Shaping a nanobody against Limosilactobacillus YjcQ

The surface this nanobody covers on the YjcQ protein of Limosilactobacillus runs from a short strand through a loop into a helix, with neighboring loops at its edges. It offers a mix of nonpolar side chains, exposed backbone and acidic groups. All structures and outcomes described here are model predictions, and none comes from an experiment.

The target sequence, possibly one domain of the protein: MDTKDYLFTYFAFVDKAAHSIPNYDKVIFNDMSKNNQKFAAIVNKYQDTDWRKVTEKIFMELLHEGVFTGTVDDDGDIIISNVTPLTYEILDQAKQPAFWDRLAELAPQWQDGSLTKVVVDCL

The starting nanobody: EVQLVESGGGLVQPGGSLTLSCAASGFTVSSYTMAWYRQAPGKKRELVAFIRSDGSPRYMDSVKGRFTISRDNAKNSVYLQMNSLRAEDTAVYYCAAEPKSNPPMSWGQGTLVTVSS

Backbone model:
Amino acid sequence: MDTKDYLFTYFAFVDKAAHSIPNYDKVIFNDMSKNNQKFAAIVNKYQDTDWRKVTEKIFMELLHEGVFTGTVDDDGDIIISNVTPLTYEILDQAKQPAFWDRLAELAPQWQDGSLTKVVVDCL
Amino acid sequence: EVQLVESGGGLVQPGGSLTLSCAASGFTVSSYTMAWYRQAPGKKRELVAFIRSDGSPRYMDSVKGRFTISRDNAKNSVYLQMNSLRAEDTAVYYCAAEPKSNPPMSWGQGTLVTVSS
């Protein structure tokens, strides 16, 4: 996935989760593409298997870093129970141009690892 | 050892007021974002309000204008002033600390708030 598309997808998922909790389901991808024209354009650029990998990676990072609370069920599906104040701190920082400049400077670190860890460290 | 003890819950009438307290030990509350959550029977636990280390508060839409979060650094405590209470505010209320780096979220035992006529 293109780096710009990945960043857009990441913050779109965080934003959607913040508005959907406590009723969040493990996968909201189709609902997001229906109601967001920019996201729908990104969806058509990549295969369903790519989207499954990206979604799992993003939500596993958010869970691991404590941005969300939840569990992984017996089928390997991610069940989000709640957002935390970190969710809102991330969304608030994403409104600041300087935050995006910092993420761009740190791209080698999060492209090889966890974007969520880098985002949380920048808070 | 980190401990959080919630208190101040009880039975109140609709339109009433109640103040919840969260006493913390093992860490300094002013160094972290501190949050209140609630869980109604049969529902998921939900974020209610939080106060940042710099003292700035944030409220979820369901409680904005009715609830006030505050902190007393000398007592190492956080408070939730709840006004204009409604039946839908009935829940067990939990206090939690939200460190920026990666220790797990710590929960207290909770304090029950029942809003009923």
């Amino acid at each position: 996935m293109d780096t710009k598309d990945y960043l857009f997808t990441y913050f779109a998922f965080v934003d959607k989760a913040a508005h959907s909790i406590p009723n969040y389901d493990k996968v909201i991808f189709n609902d997001m593409s229906k109601n967001n024209q920019k996201f729908a354009a990104i969806v058509n650029k990549y295969q369903d298997t790519d989207w499954r990998k990206v979604t799992e990676k993003i939500f596993m990072e958010l869970l691991h870093e404590g941005v969300f609370t939840g569990t992984v069920d017996d089928d390997g599906d991610i069940i989000i129970s709640n957002v935390t104040p970190l969710t809102y701190e991330i969304l608030d920082q994403a409104k600041q141009p300087a935050f995006w400049d910092r993420l761009a400077e740190l791209a080698p670190q999060w492209q090889d690892g966890s974007l969520t860890k880098v985002v949380v460290d920048c808070l | 050892e980190v401990q959080l003890v919630e208190s101040g819950g009880g039975l109140v009438q609709p339109g009433g007021s109640l103040t919840l307290s969260c006493a913390a030990s093992g860490f300094t509350v002013s160094s972290y974002t501190m949050a209140w959550y609630r869980q109604a029977p049969g529902k998921k636990r939900e974020l209610v309000a939080f106060i940042r280390s710099d003292g700035s508060p944030r409220y979820m839409d369901s409680v904005k204008g009715r609830f006030t979060i505050s902190r007393d650094n000398a007592k190492n405590s956080v408070y939730l002033q709840m006004n204009s209470l409604r039946a839908e505010d009935t829940a067990v209320y939990y206090c939690a600390a939200e460190p920026k780096s990666n220790p797990p979220m710590s929960w207290g035992q909770g304090t029950l708030v029942t809003v009923s006529s």

Numbering is sequential along each chain and follows no antibody scheme. At the start, binder T33, A35, L47, F50 and E98 gather around target P85, while binder L47, F50, R58 and M60 lie against target Y88. Binder R52 forms salt bridges with target E89 and D92, and binder R58 also pairs with that aspartate. Each round edits the incumbent, the best binder so far, and is judged against it.

What happens when CDR3 receives E98L+M105T? The pair is predicted to be harmful. In the incumbent, E98 rests on target P85 and M105 on target T84. The variant cannot be placed reliably on the target, so there are no new contacts to explain the loss, and the starting design stays.

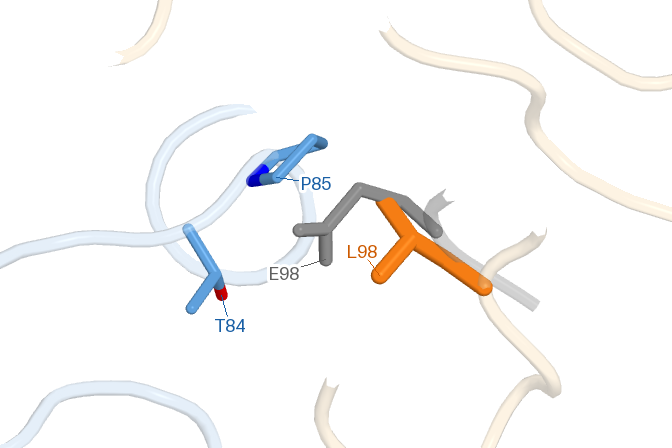
Binder edit E98L beside target T84 and P85, with the old side chain in gray, the new one in orange and target residues in blue. These views use one predicted model apiece and draw its polar contacts as dashes; only those that persist from model to model count as bonds in the text.

How does R52N in CDR2 fare? It is predicted to be harmful and is dropped. The arginine reaches target E89 and D92, whereas the variant has no dependable binding position. Asparagine is shorter and neutral, so it probably cannot serve this acidic patch as well.

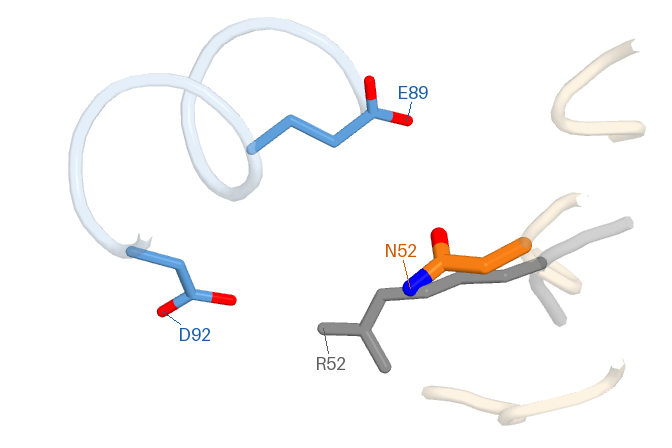
Binder edit R52N with target E89 and D92.

What about F50M+K100N, in CDR2 and CDR3? The prediction is that they are harmful together. The F50 ring lies against target P85 and Y88, while K100 only grazes target L86, V120 and L123. Losing the flat aromatic surface may matter, but the variant's placement is uncertain and the edits cannot be separated. Neither is kept.

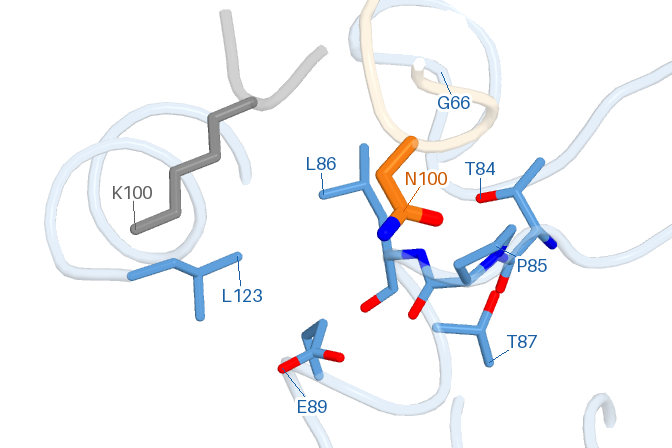
Binder edit K100N, with the variant laid onto the earlier pose, near target residues including G66, L86 and L123.

Where does T33I+P104Q, in CDR1 and CDR3, lead? This pair is predicted to be helpful, and both edits enter the incumbent. Like the threonine before it, I33 sits on target P85, and a larger, fully nonpolar side chain plausibly suits the proline ring better. Position 104 makes no lasting contact before or after. Elsewhere, binder L47 gains contact with target V83, binder K44 loses its hydrogen bond to the backbone of target Y24, and binder M105 leaves target T84. Neither edit can claim the gain alone.

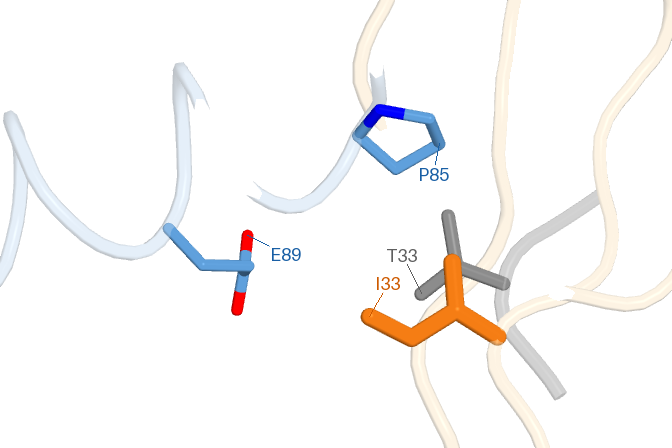
Binder edit T33I with target P85 and E89.

What does E98M do in CDR3? It is predicted to be helpful and is carried forward. Where glutamate leaned on target P85, methionine lies against target G66, T84 and L86. A flexible, uncharged chain seems to fit this spot, perhaps because it avoids the cost of partly burying a charge. Binder Y37 also gains a hydrogen bond to the backbone of target V83, and binder F50 reaches target E89, although binder L47 loses touch with target T84.

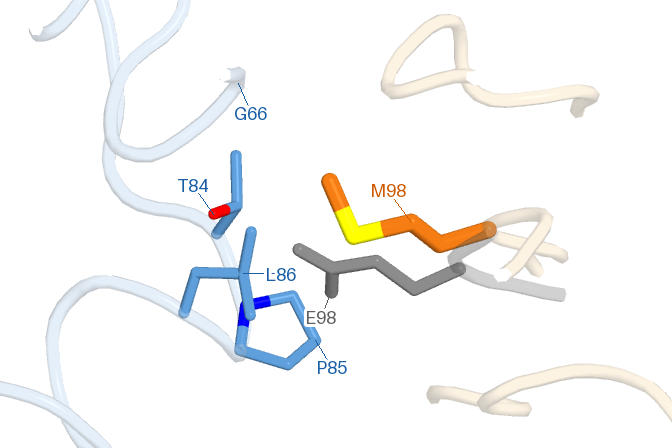
Binder edit E98M among target G66, T84, P85 and L86.

How does the design respond to I33D in CDR1? This edit is predicted to be very harmful, so I33 stays. The isoleucine covers target P85, and with aspartate no convincing complex emerges. A proline ring offers a carboxylate no hydrogen bond donor, so the charge probably gives up water and gets little back.

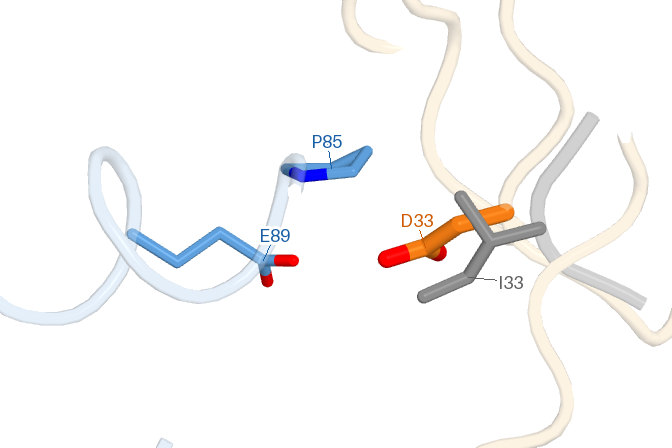
Binder edit I33D with target P85 and E89.

What follows from R58Q+P103S, in CDR2 and CDR3? The combination is predicted to be harmful and is set aside. Position 58 trades its salt bridge with target D92 for contact with target Y88. Binder P103 touches target E65 and G66, but serine keeps only the first, and binder F50 slips off target E89. The lost charge pair, the reduced loop contact or both could be responsible.

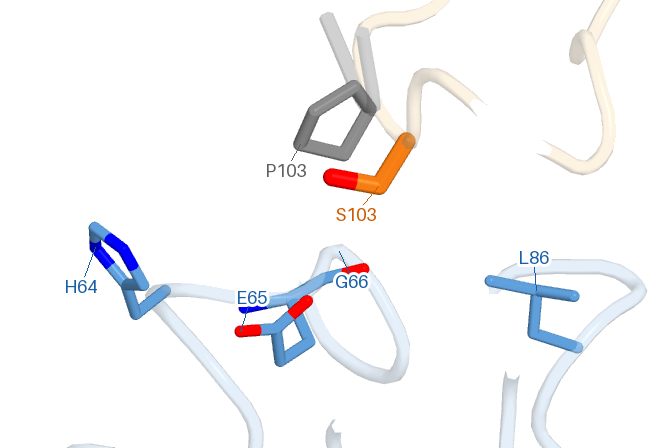
Binder edit P103S near target H64, E65, G66 and L86.

And F50L+M105D, in the same two loops? These are predicted to be strongly harmful, and the incumbent stands. Binder F50 presses on target P85 and E89, M105 has no stable partner, and the variant finds no trustworthy position. Leucine may fail to replace the ring's broad face, or aspartate may be unwelcome near an acidic surface.

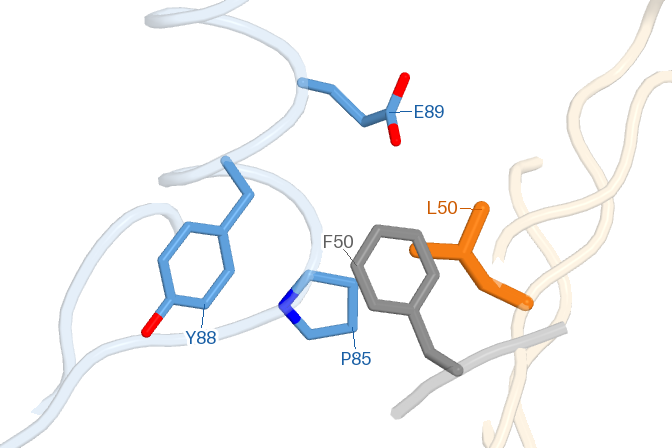
Binder edit F50L with target P85, Y88 and E89.

What is the effect of R52N+M98F, in CDR2 and CDR3? The pair is predicted to be very harmful and is discarded. N52 merely brushes target E89, where arginine made a salt bridge. F98 meets target G66, T84 and L86 just as methionine did, so its contacts alone reveal no penalty.

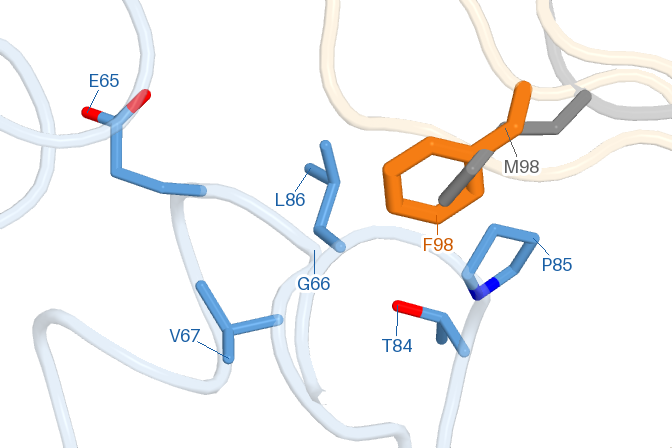
Binder edit M98F with target residues including G66, T84, P85 and L86.

How does A35L in CDR1 turn out? It is predicted to be severely harmful, and alanine is retained. A35 only just reaches target P85, which might look like room to fill, yet the leucine variant has no reliable placement. The likely reading is that the space is too tight for a larger, branched side chain.

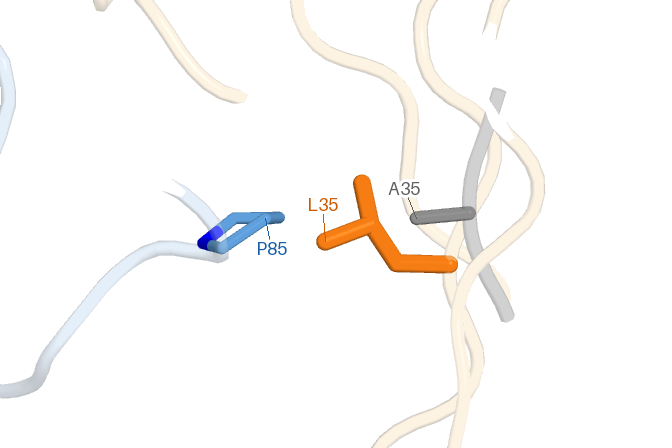
Binder edit A35L next to target P85.

What comes of R52L+R58G, both in CDR2? Together they are predicted to be very harmful, and both arginines stay. The edits remove the side chains that pair with target E89 and D92, and no credible bound arrangement remains. Lost charge complementarity is the simplest inference, though glycine may also loosen the backbone.

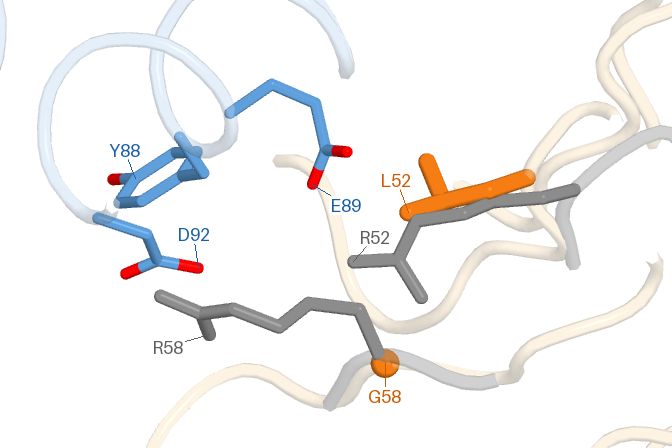
Binder edits R52L+R58G, with the variant laid onto the earlier pose, beside target Y88, E89 and D92.

What if the edit is R52E? This too is predicted to be very harmful and is rejected. An acid replaces the arginine that paired with target E89, and the complex can no longer be modelled with confidence. Attraction has probably turned into repulsion.

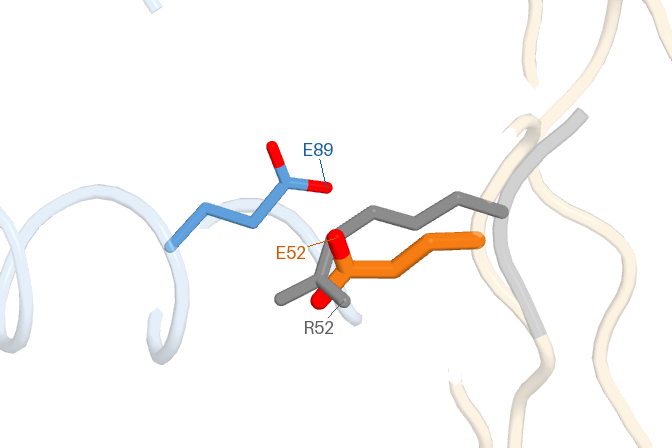
Binder edit R52E with target E89.

How does R52N alone behave in the present incumbent? Again it is predicted to be harmful, and R52 remains. The salt bridge to target E89 dwindles to a glancing touch, and a new contact between binder K44 and target I21 does not make up for it. The setback is smaller than with R52N+M98F, which suggests that phenylalanine added a cost of its own.

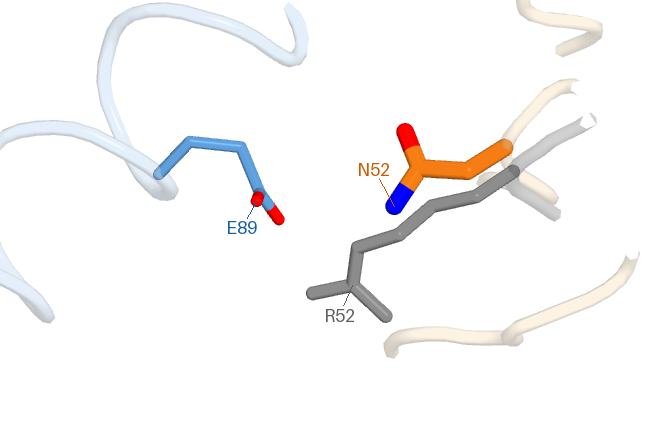
Binder edit R52N with target E89.

What does M98E+P103R bring to CDR3? The two are predicted to be harmful, so neither is adopted. Glutamate gives up methionine's fit against target G66, T84 and L86 and only skims the leucine. Position 103 shifts from target E65 and G66 to target L63 and H64. Binder M105 picks up target T69, while binder R45 loses its backbone hydrogen bond to target N82. The result agrees with the earlier preference for methionine over glutamate, though R103 may contribute.

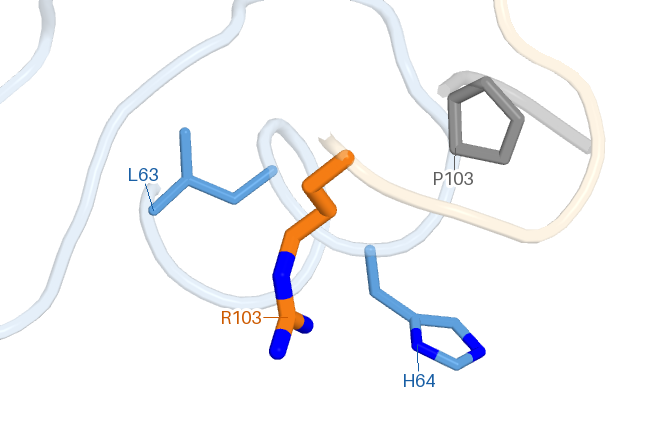
Binder edit P103R, with the old binder laid onto the new pose, near target L63 and H64.

What about M98H by itself? It is predicted to be harmful, leaving the incumbent unchanged. Histidine touches target T84 and P85 but lets go of target G66 and L86, and binder Y37 loses its hydrogen bond to the backbone of target V83. A rigid ring apparently follows this surface less well than a flexible chain.

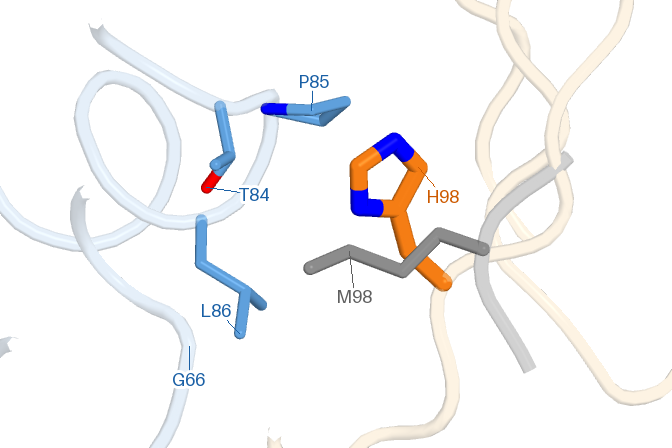
Binder edit M98H among target G66, T84, P85 and L86.

How does R52Y+M98F compare? The pair is predicted to be strongly harmful and is not kept. Tyrosine lies against target E89 but cannot form arginine's salt bridge, and binder F50 loses contact with that glutamate. F98 sits on target T84 and P85, without methionine's reach to target G66 and L86. Both changes plausibly take a toll.

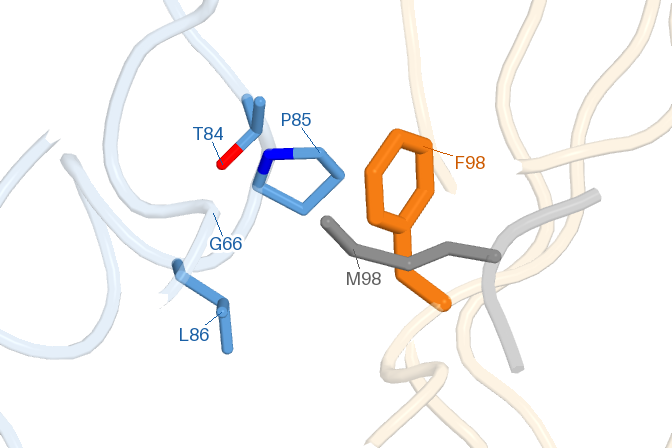
Binder edit M98F among target G66, T84, P85 and L86.

What happens with S53I+M98Q, in CDR2 and CDR3? This combination is predicted to be helpful and becomes the incumbent. Glutamine keeps methionine's packing against target T84 and L86, and adds hydrogen bonds to target T84 and to the backbone of target G66 and L86. Binder M105 also returns to target T84. Position 53 has no persistent contact as either residue. A neutral amide satisfying the target's polar groups is an appealing explanation, but no variant separates it from S53I.

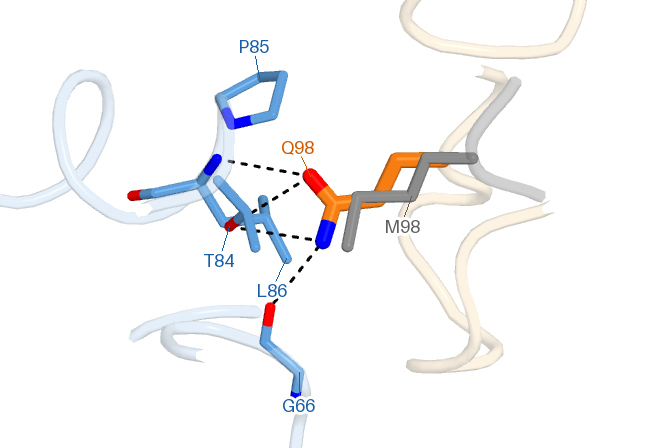
Binder edit M98Q among target G66, T84, P85 and L86.

The best design overall carries T33I+S53I+E98Q+P104Q. It is predicted to be far better than the start, and its interface is modelled with confidence.

Its sequence: EVQLVESGGGLVQPGGSLTLSCAASGFTVSSYIMAWYRQAPGKKRELVAFIRIDGSPRYMDSVKGRFTISRDNAKNSVYLQMNSLRAEDTAVYYCAAQPKSNPQMSWGQGTLVTVSS

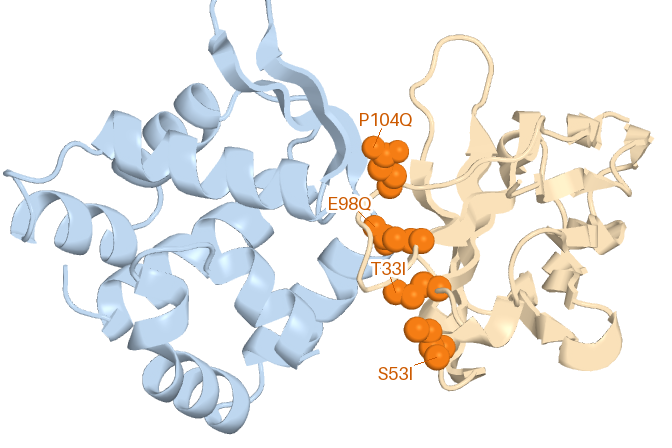
The whole final complex, with the target in pale blue, the binder in pale orange and the side chains that differ from the start as orange spheres.

For this target, the predictions favor a close nonpolar fit around target P85, with isoleucine at binder position 33, a small alanine at 35 and probably phenylalanine at 50, although I33 and F50 owe some or all of their support to paired edits. They favor positive charge facing target E89 and D92, most clearly arginine at binder 52 and probably at 58 too. At binder 98 they favor a flexible, unbranched, neutral chain such as methionine or, in the best design, glutamine, whose terminal amide bonds with target G66, T84 and L86. Binder Y37, R45, L47 and M60 support this core from the framework, and binder P103 covers target E65 and G66. The predictions argue against acids at binder 33, 52 and 98, extra bulk at 35, rings at 98, and giving up the salt bridges to the target's helix.